Nanobody variants against a Desulfoluna 8-oxo-dGTP diphosphatase

A tryptophan on a strand rich in charged residues was the most distinctive feature of this site on 8-oxo-dGTP diphosphatase from Desulfoluna. Other strands and several loops, two of them carrying a proline, completed the surface.

Target sequence: MLTVAAALIRKEDKILVARHRPGTRHAGRWEFPGGKVEAGETPEEAIVREIQEELGILTTVSAFFGESIAHTETSDIRLLVFELAWDSGDLAPTDHDRIDWVRPEDLLSYDLLEPDQPIARQYMDREEPQAS

Starting nanobody: EVQLLESGGGEVQPGGSLRLSCAASGFTFSSTFMSWYRQAPGKQREWVSVIYVGGDTFYAESVKGRFTISRDNAKNTLYLQMSSLRAEDTAVYYCTSVQYGPGNPSSSKEYWGQGTLVTVKP

The predicted pose of the binder on its target:
């Protein structure tokens, strides 16, 4: 079981998603950005570090959102998802080839990796207004 | 307005070398990763290489060890040094840039140059 932390970064009712670059295993597919939780760090520390490394921005964890487990050919992945506040910096991707800001209702039109799909559904359900 | 202009293409013999340049304007070049793609006659466009702001570079397997991507931030110019050229490297080469919206979030936009033709003689 591999533990991965990922980020929900929201600005003006849109969520940041990132596309894997060419030359990688998941080229062309989208994710909520993040990375492996390393020995000696908490998942919260890992996601703040990963976002700075991958996107060049400083963030703080504002909440735990939820988790997802996906089964792959090599191992299961446990995705721990946190809501982050964007503190400072400008986007400077270091390993993705595209960043999009996506309204919640459009998240599932993106070709998200399997562990990210349940998270997108959960986020859409939470953000829907009451019908009455 | 984002503008990307490739140059340096031409005809070469197998085993030869060329250096492609891409002059960029209309965005902050030093804060943006840059890529090269190519399209051979009758084929789909394929990724060749990328250089990120921190200097990390990546290459398609077919060009590793033969092509080198680099950038000069002072000149807003992207380069592709090609060596040990082969017939299968014949293609139109494009530089590309992806731009992110300024203060209001929006989907990123891809920008492409017009391309420069590289022909490796059989």
């Amino acid at each position: 079981m591999l533990t991965v932390a990922a980020a929900l970064i929201r600005k003006e009712d849109k969520i940041l998603v990132a596309r894997h670059r060419p030359g990688t295993r998941h080229a062309g597919r989208w994710e909520f950005p993040g990375g492996k939780v390393e020995a000696g760090e908490t998942p919260e520390e890992a996601i703040v570090r990963e976002i700075q490394e991958e996107l060049g921005i400083l963030t703080t964890v504002s909440a735990f959102f939820g988790e997802s487990i996906a089964h792959t050919e090599t191992s299961d992945i446990r995705l721990l998802v946190f809501e982050l506040a964007w503190d400072s910096g400008d986007l400077a991707p270091t390993d993705h080839d595209r960043i999009d800001w996506v309204r919640p209702e459009d998240l599932l039109s993106y070709d998200l990796l399997e562990p990210d799909q349940p998270i997108a559904r959960q986020y859409m359900d939470r953000e829907e207004p009451q019908a009455s | 307005e984002v503008q990307l202009l490739e140059s340096g293409g031409g005809e070469v013999q197998p085993g030869g070398s060329l250096r492609l340049s891409c002059a960029a304007s209309g965005f902050t070049f030093s804060s943006t990763f840059m890529s090269w793609y190519r399209q051979a006659p009758g084929k789909q466009r394929e990724w060749v290489s990328v250089i990120y702001v921190g200097g990390d570079t990546f290459y398609a397997e077919s060009v590793k060890g033969r092509f080198t991507i680099s950038r000069d931030n002072a000149k807003n110019t992207l380069y592709l040094q090609m060596s040990s050229l082969r017939a299968e490297d014949t293609a139109v080469y494009y530089c590309t840039s992806v731009q992110y919206g300024p203060g209001n979030p929006s989907s990123s936009k891809e920008y492409w140059g017009q391309g420069t033709l590289v022909t490796v003689k059989p």

All structures and binding outcomes described here were computed, and none was measured. Residues are numbered sequentially along each chain, without an antibody numbering scheme.

In the starting model, the binder's F33 in CDR1, W47 in the framework, and Y52 and F58 in CDR2 lay over target residues 21 to 23 and 93 to 97, while CDR3 ran along the strand leading to target W101. Each mutant was compared with its parent, the best design up to that point.

The first mutant changed Y to L at position 52, in CDR2, and predicted binding was greatly reduced. The tyrosine had rested against target R21, P93, T94, D95 and H96 and made a hydrogen bond to the H96 backbone. With leucine, the binder could not be placed reliably. A shorter side chain without ring or hydroxyl probably could not replace either interaction.

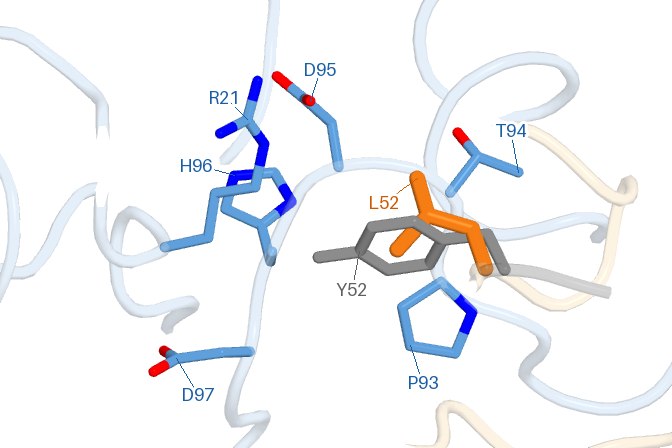
Y to L at position 52, overlaid on the parent's pose near target R21 and P93 to D97, with the old side chain gray, the new one orange and target residues blue. These views use one predicted model apiece and draw its polar contacts as dashes; only those that persist from model to model count as bonds in the text.

With S to R at position 107, in CDR3, the nanobody was predicted to bind much more tightly. Serine had only grazed target I99, D100 and W101. Arginine lay against target D100 and Y110, hydrogen-bonded to that tyrosine and formed a salt bridge with target D106, so its length and positive charge appeared to suit this acidic patch. Next door, binder S106 gained packing and a hydrogen bond with target K14, plus a backbone-to-backbone hydrogen bond with target W101. This mutant became the parent.

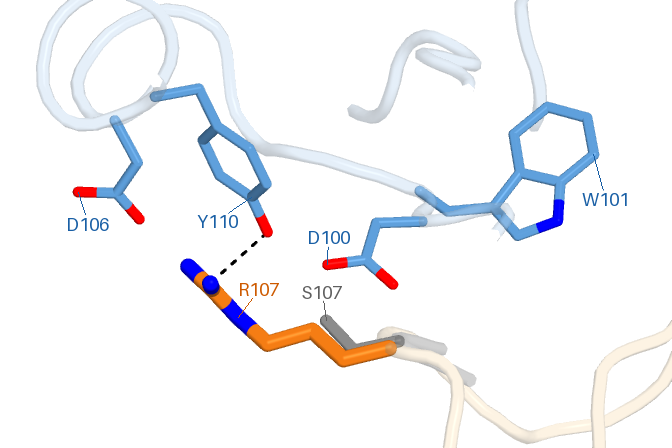
S to R at position 107, with target D100, W101, D106 and Y110.

Changing Y to N at position 100, also in CDR3, was predicted to be very harmful. The ring had touched a hydrophobic cluster of target L91, P93 and I99, which a small, polar asparagine would presumably cover poorly. No dependable model of the complex emerged.

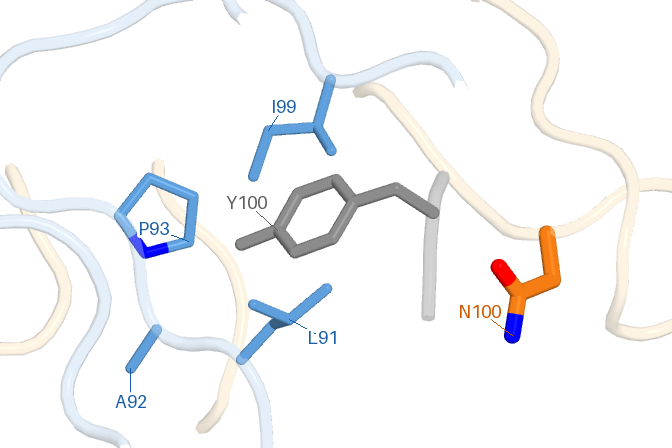
Y to N at position 100, overlaid on the parent's pose near target L91, P93 and I99.

The edit F to M at position 58, in CDR2, was far inferior by the score. Phenylalanine had leaned on target R21, and the mutant's placement was uncertain. Since methionine is also hydrophobic, the result suggested that a flat, rigid ring mattered beside the arginine.

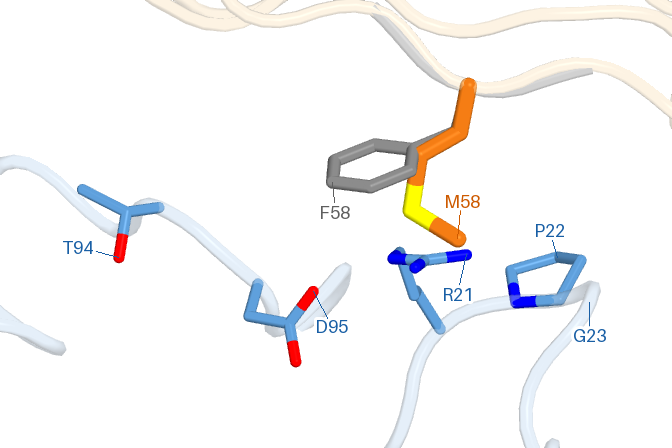
F to M at position 58, overlaid on the parent's pose near target R21, P22 and G23.

Predicted binding was sharply reduced by E to I at position 110, in CDR3. This glutamate had formed a salt bridge with target R19 in the starting design and sat against target R98 in the parent. Isoleucine gave no trustworthy arrangement, perhaps because it removed a negative charge from the neighborhood of two arginines.

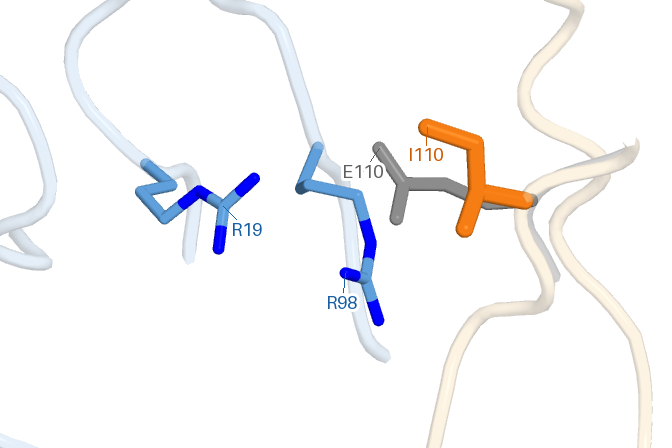
E to I at position 110, overlaid on the parent's pose near target R19 and R98.

Another CDR3 edit, P to V at position 105, was predicted to be highly damaging. The proline had no stable target contact in the parent, and valine merely brushed target W101. Nearby, however, binder S106 lost its packing against target K14, and binder S108 lost its backbone-to-backbone hydrogen bond with target I99. Proline restricts backbone rotation and may have held these serines in position.

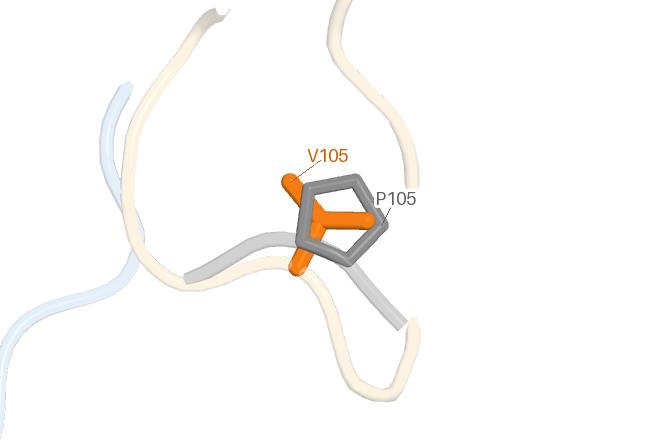
P to V at position 105, with no target residue near enough to be drawn.

The mutant carrying Y to Q at position 52 was predicted to bind far more weakly. Where tyrosine had fitted against target R21 and P93 to H96, glutamine left the binding mode unresolved. Its amide can form hydrogen bonds, but that ability apparently did not make up for the missing ring.

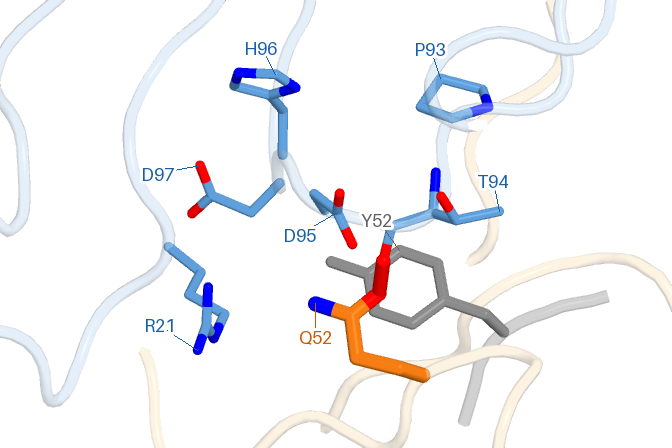
Y to Q at position 52, with target R21 and P93 to D97.

An edit of G to F at position 103, in CDR3, was predicted to be advantageous. Glycine had made no lasting contact, whereas phenylalanine settled against target K11 and E12. Although both are charged at their tips, their side chains have hydrocarbon stretches that could plausibly support a ring. This mutant, carrying both R107 and F103, became the parent.

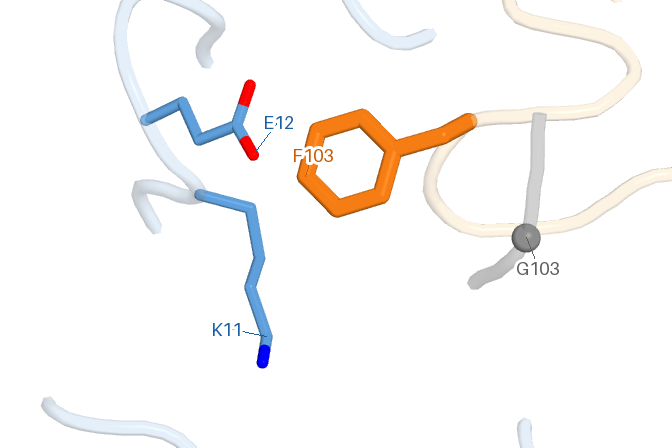
G to F at position 103, with the earlier binder overlaid on the new pose near target K11 and E12.

For Y to S at position 52, predicted binding was greatly reduced. Serine kept neither the packing against target R21 and P93 to D95 nor the hydrogen bond to the target H96 backbone. Binder Y100 also lost touch with target L91, as did binder E110 with its packing surface on target R98. Binder F33 gained a contact with target T94 and binder S108 gained hydrogen bonds to target R98, but these evidently did not compensate.

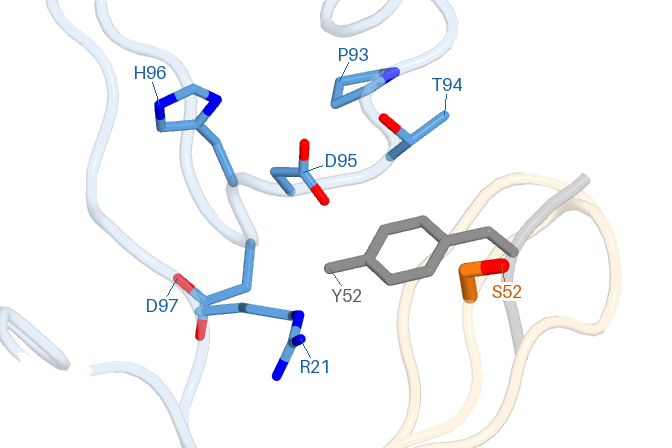
Y to S at position 52, with target R21 and P93 to D97.

Exchanging F to D at position 58 was predicted to be very damaging. The ring that had met target R21 was gone, and the complex could not be modelled with confidence. Aspartate might seem a natural partner for arginine, but here opposite charge seemed a poor substitute for an aromatic face.

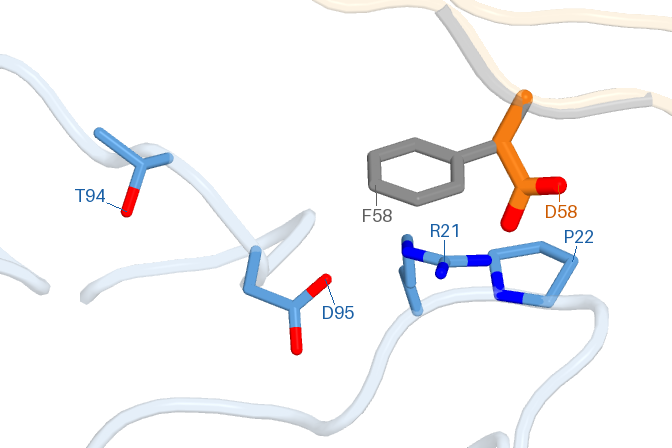
F to D at position 58, overlaid on the parent's pose near target R21, P22, T94 and D95.

The edit Y to L at position 52 recurred in the current parent and was far inferior by the score. Without the tyrosine against target R21 and P93 to H96, the binder again had no reliable placement. The added CDR3 contacts apparently could not offset this loss in CDR2.

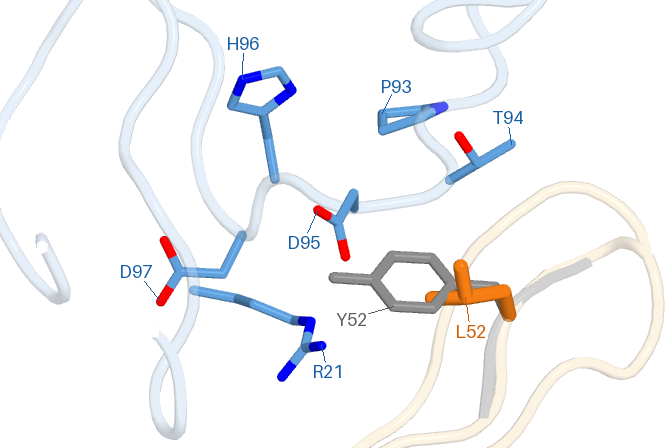
Y to L at position 52, overlaid on the parent's pose near target R21 and P93 to D97.

With F to V at position 103, the nanobody was predicted to bind much more weakly. Valine still touched target K11 and E12 and added target K14 and W101, so the contacts alone did not explain the result. The ring may have fitted better, or the branched valine may have strained the loop.

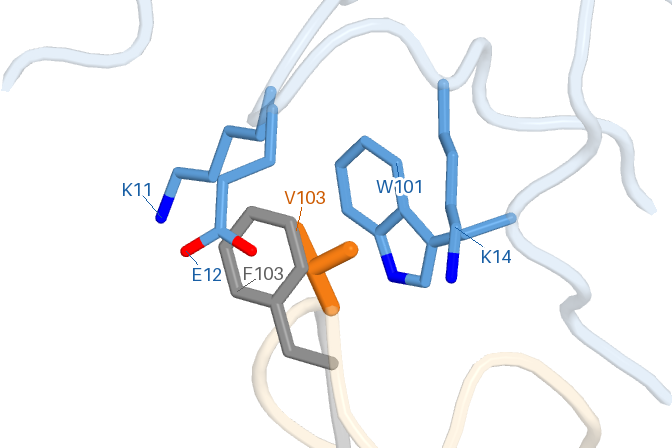
F to V at position 103, with target K11, E12, K14 and W101.

Changing G to L at position 101, in CDR3, was predicted to be severely harmful. The glycine backbone had hydrogen-bonded to target W101, while leucine held no consistent contact. The binder shifted, and its F33 left target D97, its V98 left target R98, and its Y52 lost the bond to target H96. Probably the loop needed glycine's small size or backbone freedom to sit properly.

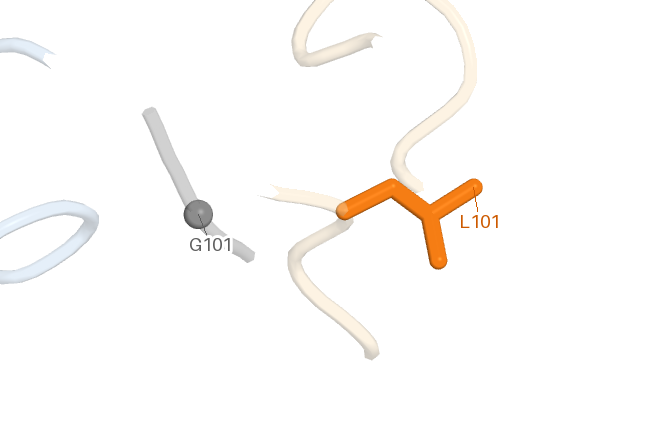
G to L at position 101, with the earlier binder overlaid on the new pose and no target residue near enough to be drawn.

Predicted binding was strongly reduced by Y to D at position 100. The parent's ring had covered target L91, P93 and I99, and the mutant had no convincing bound arrangement. Like asparagine, aspartate was probably too short and polar for this patch, and burying its charge would add a cost.

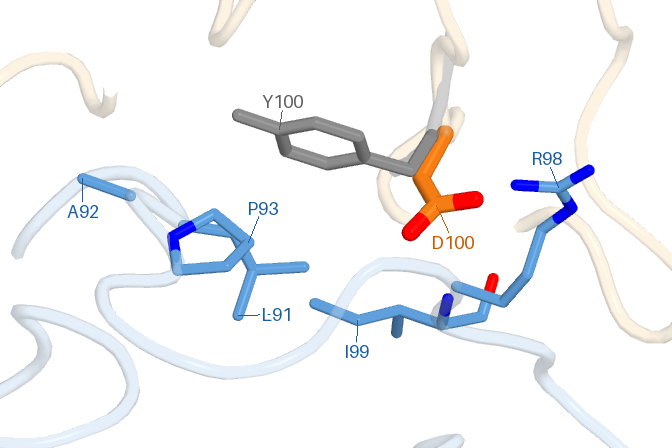
Y to D at position 100, overlaid on the parent's pose near target L91, P93, R98 and I99.

The mutant with F to L at position 58 was far inferior by the score. Its position on the target was left in doubt. Leucine, like methionine, offered hydrophobic bulk without a ring, which supported the idea that target R21 favored an aromatic partner.

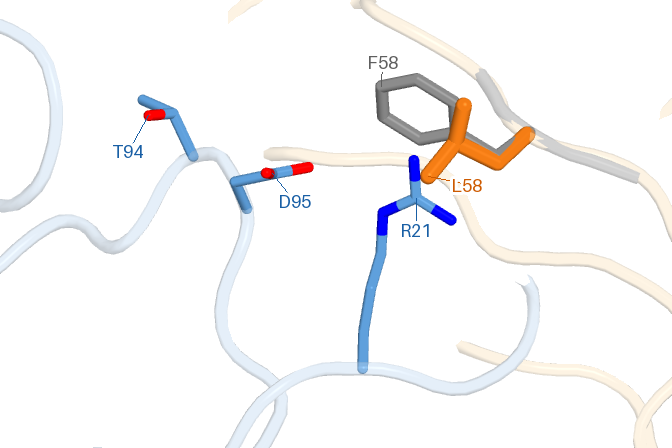
F to L at position 58, overlaid on the parent's pose near target R21, T94 and D95.

The edit F to W at position 58 was predicted to be very harmful. Tryptophan lay against target R21 just as phenylalanine had, so the contacts offered no explanation. Aromatic character alone was evidently insufficient, and the size or shape of the ring probably mattered too.

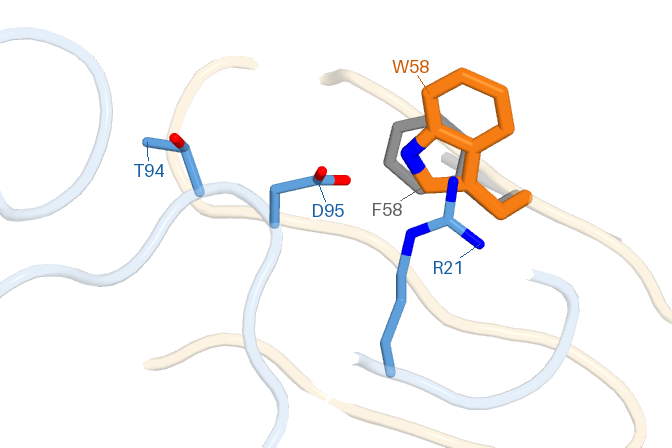
F to W at position 58, with target R21, T94 and D95.

With Y to N at position 52, the nanobody was predicted to bind far more weakly. Asparagine traded the tyrosine's broad packing and its bond to target H96 for a hydrogen bond to the target T94 backbone. Binder F33 picked up target R21, T94 and H96, but binder Y100 lost target L91, and binder E110 lost both its packing and its salt bridge with target R98. As with serine, a small residue here seemed to disturb the wider interface.

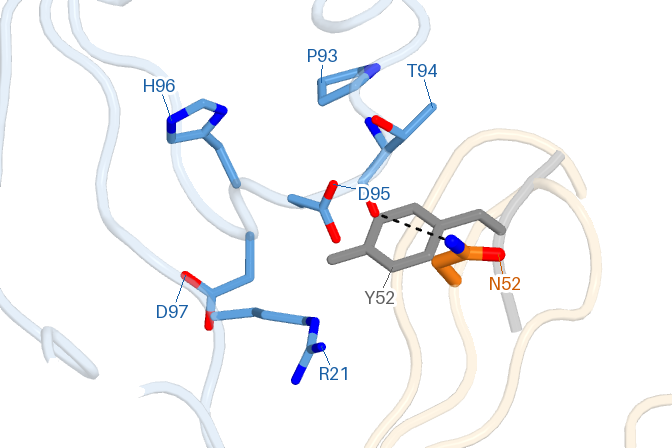
Y to N at position 52, with target R21 and P93 to D97.

The best design overall combined S to R at position 107 with G to F at position 103. It was far superior to the start by the score, and its interface was predicted with confidence.

Final sequence: EVQLLESGGGEVQPGGSLRLSCAASGFTFSSTFMSWYRQAPGKQREWVSVIYVGGDTFYAESVKGRFTISRDNAKNTLYLQMSSLRAEDTAVYYCTSVQYGPFNPSRSKEYWGQGTLVTVKP

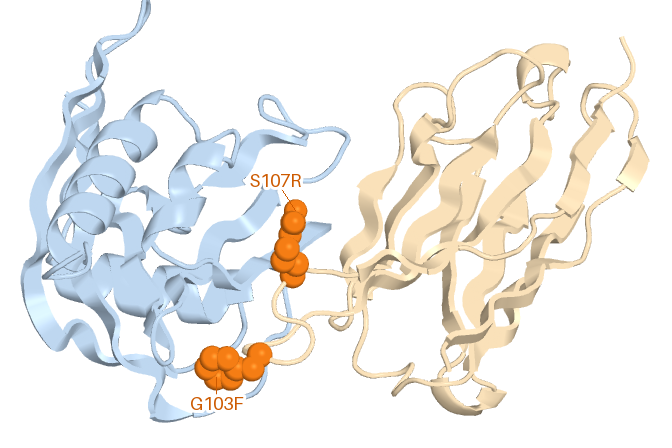
The whole final complex, with the target pale blue, the binder pale orange and the changed side chains, F103 and R107, as orange spheres.

For this target, the predictions favored aromatic side chains of particular shapes. These were binder Y52 against target R21 and P93 to H96, binder F58 against target R21, binder Y100 over target L91, P93 and I99, and binder F103 beside target K11 and E12. Binder F33 and W47 also lay in the interface but were never varied.

Along the target strand, the predictions favored complementary charges and well-placed hydrogen bonds. A long, positive R107 on the binder met target D100 and Y110, although its salt bridge with target D106 was not seen in the final model, and a negative E110 on the binder paired with target R98. Binder S106 and S108 bonded to the strand's backbone, probably helped by the loop shape that G101 and P105 allowed. The edits to avoid, by these predictions, were replacing the tested rings with aliphatic or polar side chains, enlarging F58 to tryptophan, making position 110 hydrophobic, and putting branched residues in place of that glycine or proline.